The starting design is an antibody Fv set against a DUF6894 domain-containing protein from an unclassified Mesorhizobium. The target sequence may represent just one domain.

Target: MVRDVRATMTIYYFDVEENGELTPDRAGVECTDFNHAKKEAVRAIVDMTRDALPDGDHHELQLTVRDKSGAVVLEVTLNFDARSGSR

Starting design: VH: QVQLQQSGPRLVRPSQTLSLTCAISGDSVSSKGVSWSWIRQSPSRGLEWLGRTYSLNGWKNYYAVSVKSRITVNPDTSRNQFTLQLNSVTPEDTALYYCARSHPLGSSFNPFQYWGQGTLVTVSS VL: QSALTQPASVSGSPGQSITISCTGTSSVIGGYNGVSWYQQHPDKAPKVLLYDVSIRPSGVSSRFSGSKSGNTASLTISGLQAEDQADYHCSSTDSNYNRVFGGGTKLTVL

Backbone model:
């Protein structure tokens, strides 16, 4: 399917879930298209993890991208697990 | 729509604490990964970022080196707002103060898309 | 002394193109840092024109474009119009995650 690269910006909503606690995005972010929204979601989850490094053994961060109809179009997850060896 | 409404005194005497409030509508101050910043503007220094607070794996604060010893930015989840406290002010702290929001794509690199209306604070005897 | 250097003023005539530069260090501009540009009319809060070097939000004219080469980011305004007369600020993030702004550029449309 041919994408119209001259289309106007499209709004996407980036919900953040941290260790099961969901924070819905009520403001939205304008992106040029889905591929732009995907690149932004991946960059954001990495940046957020770097800015707020976990200080425990387990951390789960999920970014759910919804279009303006409310449909989920992408989920990005970044998990941290530290497992110590038994002695 | 996200809207930021500022309040606080416009005149502060030297050595006192400047306190400003930014009330948030259309979003929650506790939204994960969203940065809530204070920025000021003066004719001599232009725009100057002062600090931010955000919630991700606990509350985090980052402050500009120039004010780090005097500044506190606090969230208030019960009133859905965040505050600036700048201690020991001098006339050099006279400026137009803004609160601003970055979205989740707005980690430390993303733009300030939503701004408060600005509060001109004069520090004078 | 700003970590980002912009010209204090630039001018152009309607219909022309102008470019505003923003120069920093490799740690502030030259690396992987996203650069933002803000337009500010008198007595108004800044408005984002571009972010991540070249991305335009909705409502921003395609006459505004951005680029980065080495340690210099550039904002280009083509087809200059009277309403473009404003202050323009560049911004980035330093290696300590502090947000930094250029000194600002006053654009005069002649």

Numbering runs sequentially along each chain, and binder residues are marked VH or VL. VH H103 and L105, in CDR-H3, rest on target strand residues F14 and V29. VH K32 forms salt bridges with target E18 and E21, while VH L56, VH S107 and VL Y97 meet a target helix. All structures and outcomes here are model predictions, so experiments might show something different.

## Variant 1

What happens with VH Y54I, VH N110D and VL S58G? VH Y54 grazes target D51, VH N110 has no steady partner, and VL S58 lies against target M9 and hydrogen-bonds to target E30.

Result: The model finds binding less likely and gives no reliable pose. Losing the serine hydroxyl may contribute, but the three effects cannot be separated.

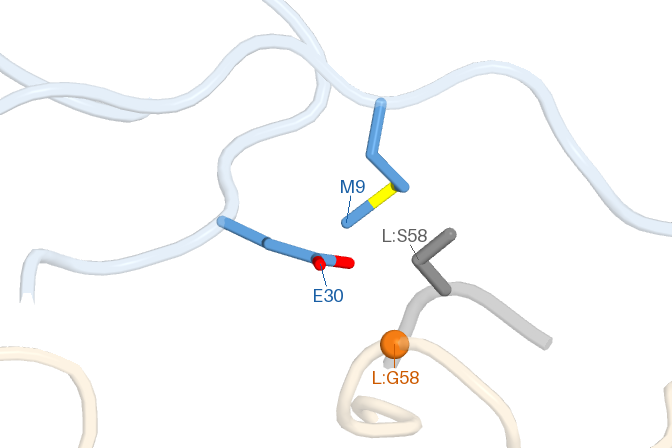
VL S58G near target M9 and E30, with the old side chain in gray, the new in orange and target residues in blue. Dashes in these pictures mark polar contacts in a single prediction; only those that persist from model to model count as bonds in the text.

## Variant 2

How do VH H103M and VL Y97D fare? VH H103 contacts target F14 and V29 and hydrogen-bonds to target D25. VL Y97, in CDR-L3, leans on target R50 and hydrogen-bonds to it.

Result: Predicted binding is about as likely as before, so the starting design remains the running best. The methionine makes only glancing contacts and the aspartate no steady ones. New contacts, from VH N57 to target A52 and VL R63 to target D4, may compensate.

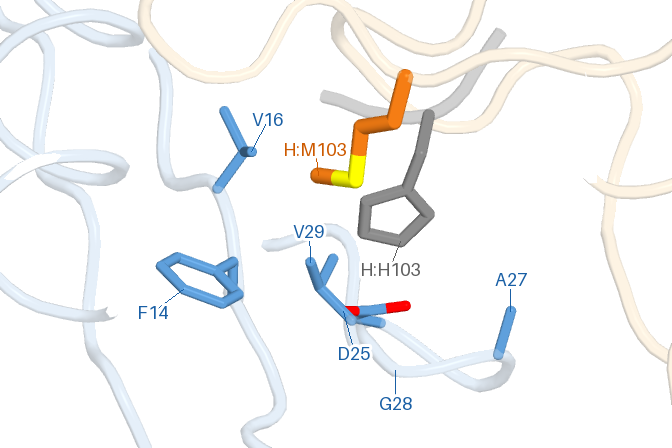
VH H103M among target F14, V16, D25 and V29.

## Variant 3

What do VH S31A and VL R56M do? The old residues only brush target T23 and M9, respectively.

Result: By the model, the chance of binding hardly moves, and neither is kept. Both positions stay peripheral, which may explain the tolerance. Contacts gained elsewhere, including a salt bridge from VH R52 to target D51, bring no net benefit.

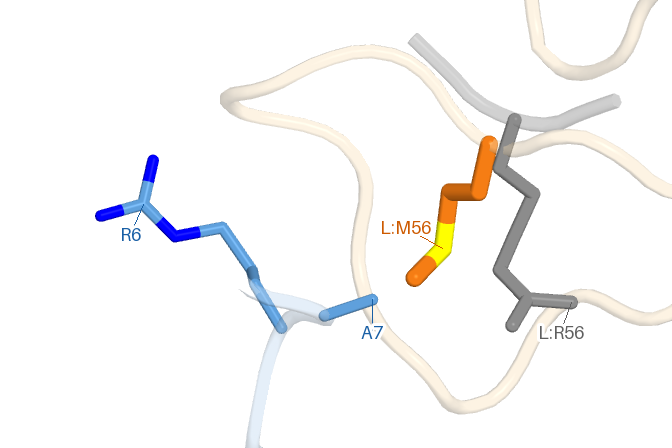
VL R56M beside target R6 and A7.

## Variant 4

What follows from VH Y54E, VH S107V and VL D52E? VH Y54 skims target D51, VH S107 hydrogen-bonds to target D47, and VL D52 sits near the like charge of target E40.

Result: This variant is less likely to bind, by the model, and its placement is uncertain. Valine cannot supply serine's hydroxyl, and either glutamate could be repelled by a nearby target acid.

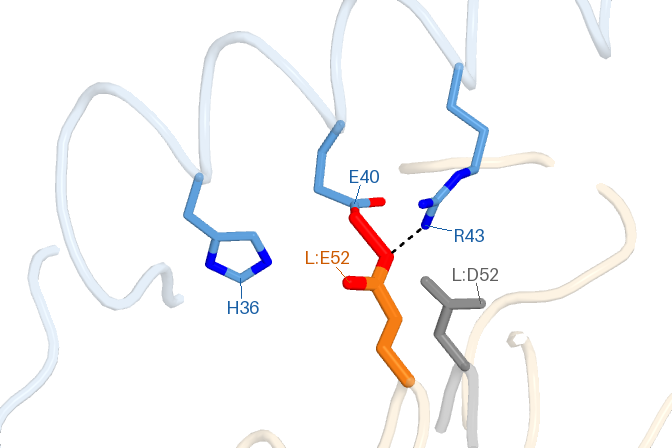
VL D52E with target H36, E40 and R43.

## Variant 5

How does the design respond to VH Y54P, VH S107H and VL R56K? VH S107 holds its hydrogen bond to target D47, while VH Y54 and VL R56 lightly touch target D51 and M9.

Result: The modelled likelihood of binding falls, and no dependable pose emerges. Proline may distort CDR-H2, or histidine may be too bulky beside the target helix.

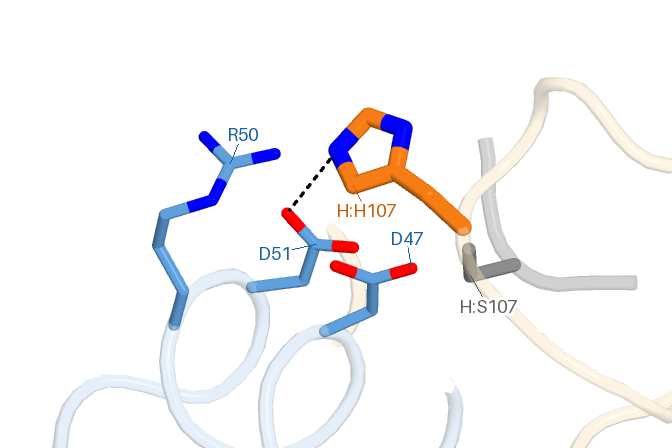
VH S107H beside target D47, R50 and D51.

## Variant 6

What comes of VH G26E, F109N and Q113Y? VH G26, in CDR-H1, grazes target R26. In CDR-H3, VH F109 brushes target R43 and D47, and VH Q113 has no lasting contact.

Result: The model rates this variant more likely to bind, and all three replacements enter the running best. VH N109 settles against target R43, VH E26 and Y113 lightly touch target R26 and E30, and VL S62 gains contact with target V5. A small amide may suit the charged helix better than a phenyl ring, though no replacement is tested alone.

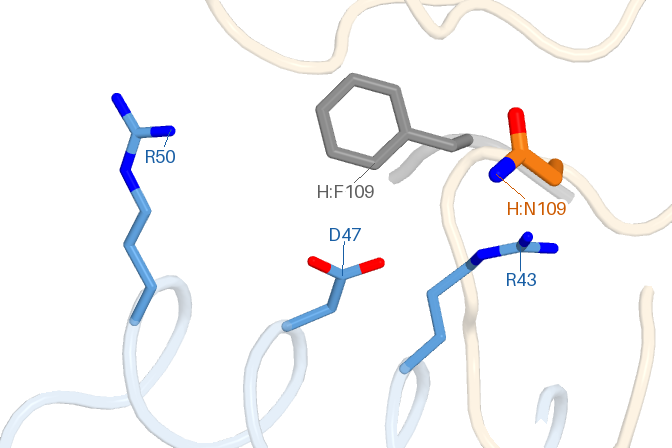
VH F109N with target R43, D47 and R50.

## Variant 7

Where do VH S31T, VH K32V and VL Y32R lead? VH K32, in CDR-H1, lies along target V16 and T23 and pairs with target E18 and E21. VH S31 and VL Y32 just reach target T23 and R43.

Result: Binding becomes less likely in the model, with no trustworthy pose. Valine cannot form lysine's salt bridges, a plausible cost, and the new arginine may repel target R43.

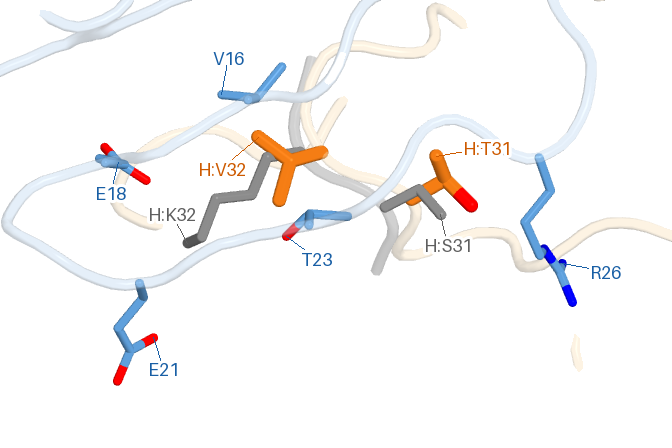
VH K32V and S31T near target V16, E18, E21 and T23.

## Variant 8

What does VH N57Q do alone? This CDR-H2 asparagine rests on target H59 and hydrogen-bonds through its own backbone to target E18.

Result: The model sees binding as about equally likely, and the replacement is not kept. Glutamine preserves both contacts, and VH Y54 now packs against target D51. A bond made by the backbone probably depends little on side-chain length.

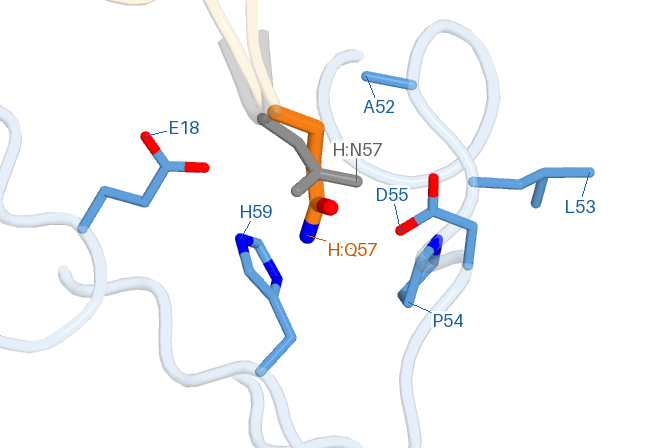
VH N57Q near target E18, A52 and H59.

## Variant 9

What is the effect of VH L56F and VL P57A? VH L56, in CDR-H2, nestles against target M48, A52 and L61. VL P57 skims target A7, M9 and E30.

Result: The variant is far less likely to bind, by the model, which cannot place it reliably. The hydrophobic patch may fit leucine but lack room for a ring, although removing the proline could also loosen CDR-L2.

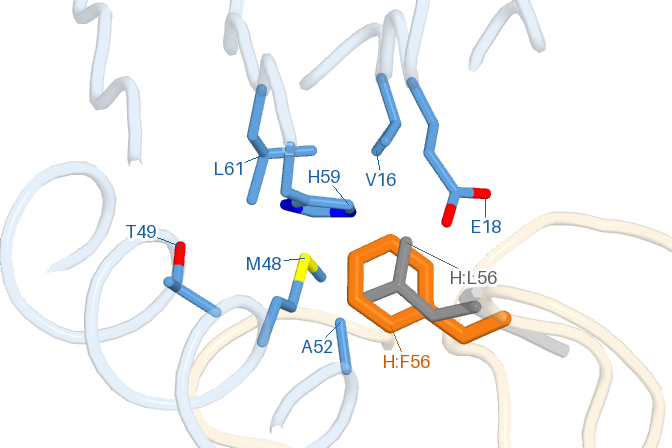
VH L56F among target M48, A52, H59 and L61.

## Variant 10

How do VH S31K, VH S102E and VL Y32L play out? VH S31 and VL Y32 make faint contact with target T23 and R43, and VH S102 has no regular partner.

Result: The predicted chance of binding drops, and the pose is unresolved. The old contacts are too slight to explain this.

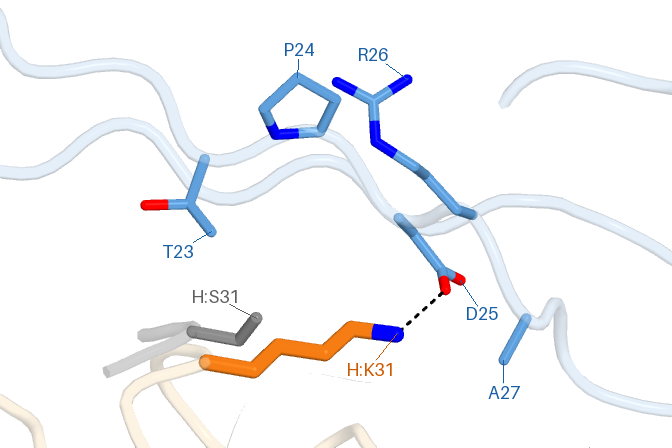
VH S31K beside target residues T23 through A27.

## Variant 11

What about VH R101L, VL S95T and VL Y97F? VH R101 brushes target D25 and A27, VL S95 has no steady contact, and VL Y97 both touches and hydrogen-bonds to target R50.

Result: Binding is far less likely, by the model, and no pose is convincing. Variant 2 gives up the bond to target R50 without net cost, so suspicion leans toward the lost positive charge near target D25, though that replacement is not isolated.

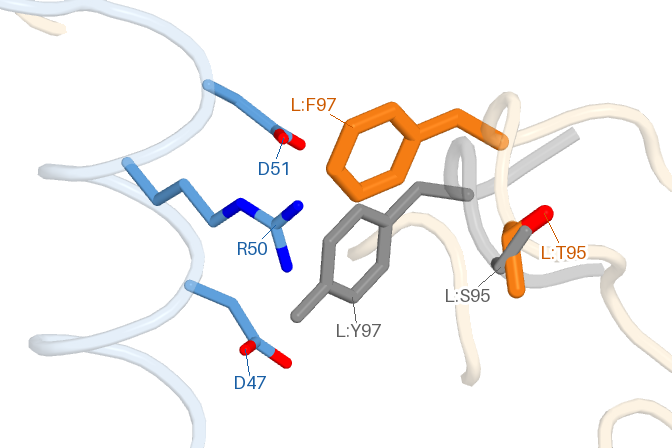
VL Y97F and S95T, laid onto the earlier design's pose, with target D47, R50 and D51.

## Variant 12

What does VL Y32D do by itself? The tyrosine, in CDR-L1, only grazes target R43.

Result: By the model, this variant is more likely to bind, and it becomes the running best. The aspartate has no steady contact, and VH N109 stops packing against target R43, so contacts do not explain the gain. Longer-range attraction to that arginine is possible, and would fit the poorer variants carrying arginine or leucine here.

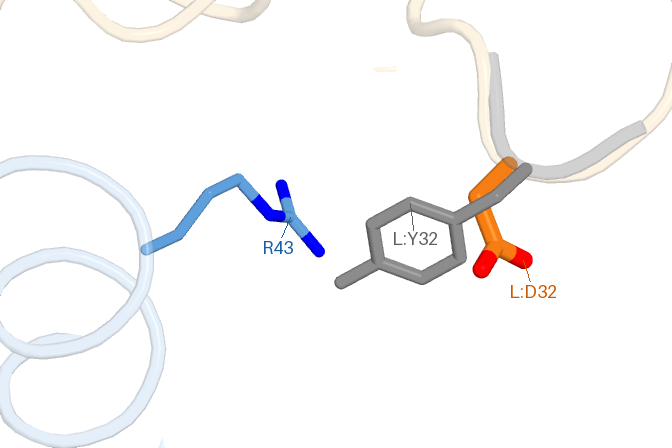
VL Y32D near target R43.

## Variant 13

What happens with VH Y54R and L56R? VH Y54 now hydrogen-bonds to target D51, and VH L56 sits on target M48 and A52.

Result: The model judges binding far less likely and settles on no clear pose. A charge on the hydrophobic patch is probably costly, and two nearby arginines may also strain CDR-H2.

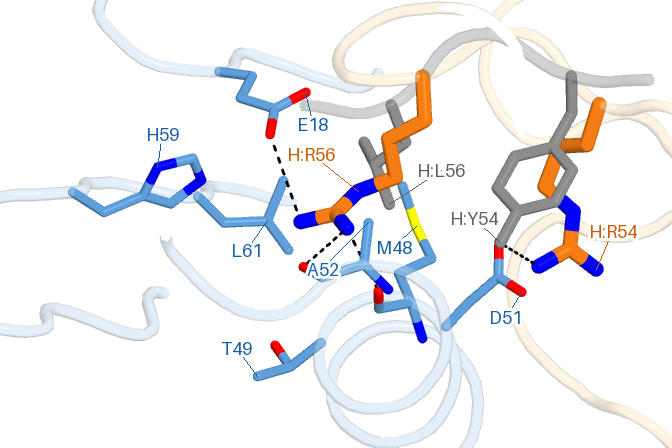
VH L56R and Y54R with target M48, D51, A52 and L61.

## Variant 14

How does VH S30Q fare? This CDR-H1 serine has only a passing contact with target T23.

Result: The computed likelihood of binding is essentially unchanged, and serine stays. Glutamine touches target T23 just as lightly, suggesting room at this edge, although VH K32 loses its packing against target E18.

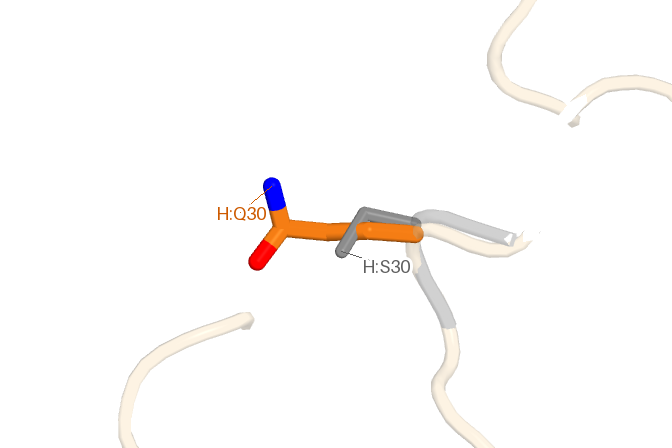
VH S30Q, with no target residue close enough to draw.

## Variant 15

What follows from VH H103P and VL I55F? VH H103 now contacts target V29 and hydrogen-bonds to the backbone of target G28. VL I55, in CDR-L2, lies against target M9 and T32.

Result: This variant is far more likely to bind, by the model, and both replacements join the running best. Proline keeps the contact with target V29, and phenylalanine covers target T32 and H36. VH R101 gains a salt bridge with target D25, and the backbones of VH K32 and S107 bond to target T23 and D51. Meanwhile VL S58, G59 and V60 lose hydrogen bonds to target M9, R6 and A7. Proline may stiffen CDR-H3 in a useful shape while the ring adds helix contact, but their shares are unknown.

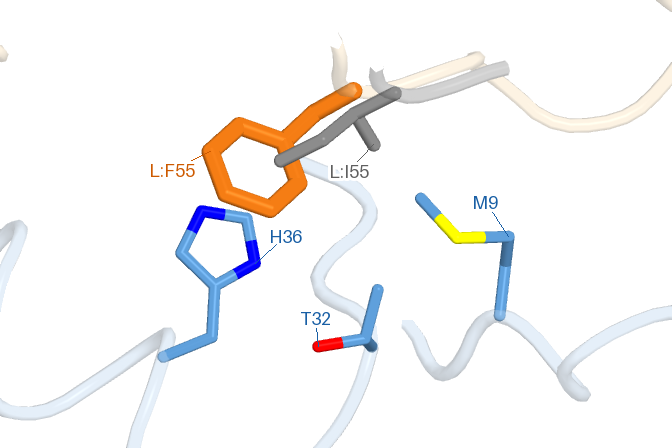
VL I55F with target M9, T32 and H36.

## What does this target want from a binder?

The overall best is variant 15, predicted to be far more likely to bind than the start. It carries VH G26E, H103P, F109N and Q113Y, with VL Y32D and I55F.

Final design: VH: QVQLQQSGPRLVRPSQTLSLTCAISEDSVSSKGVSWSWIRQSPSRGLEWLGRTYSLNGWKNYYAVSVKSRITVNPDTSRNQFTLQLNSVTPEDTALYYCARSPPLGSSNNPFYYWGQGTLVTVSS VL: QSALTQPASVSGSPGQSITISCTGTSSVIGGDNGVSWYQQHPDKAPKVLLYDVSFRPSGVSSRFSGSKSGNTASLTISGLQAEDQADYHCSSTDSNYNRVFGGGTKLTVL

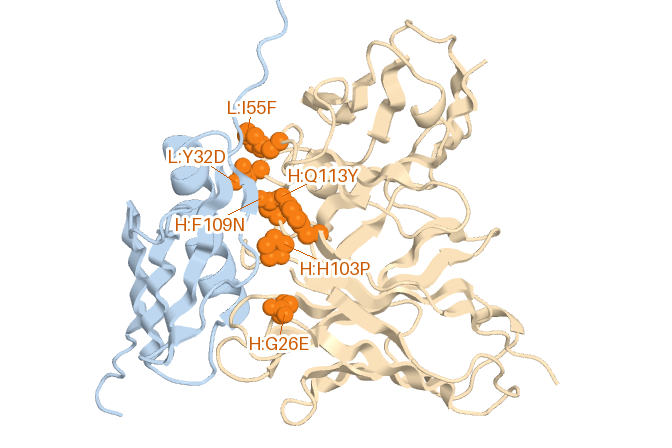
The whole final complex, with the target pale blue, the binder pale orange and side chains that differ from the start as orange spheres.

The predictions favor modestly sized nonpolar side chains on two patches: VH P103, P104 and L105 across target F14, V16 and V29, and VH L56 on target M48 and A52. An aromatic ring at VL 55 appears to suit target T32 and H36.

Around these, they favor positive charges at VH 32 and 101, facing target E18, E21 and D25. The charged helix, from target E40 to D51, takes hydrogen bonds from small polar residues at VH 107 to 109 and tyrosines at VH 54 and VL 97. Aspartate at VL 32, whose backbone bonds to target R43 in the final design, is the only gain traced to a single replacement.

The predictions argue against a bulky or charged residue at VH 56, removing the charge at VH 32 or 101, and the replacements tried at VH 54 and 107, though each warning rests on variants with several replacements.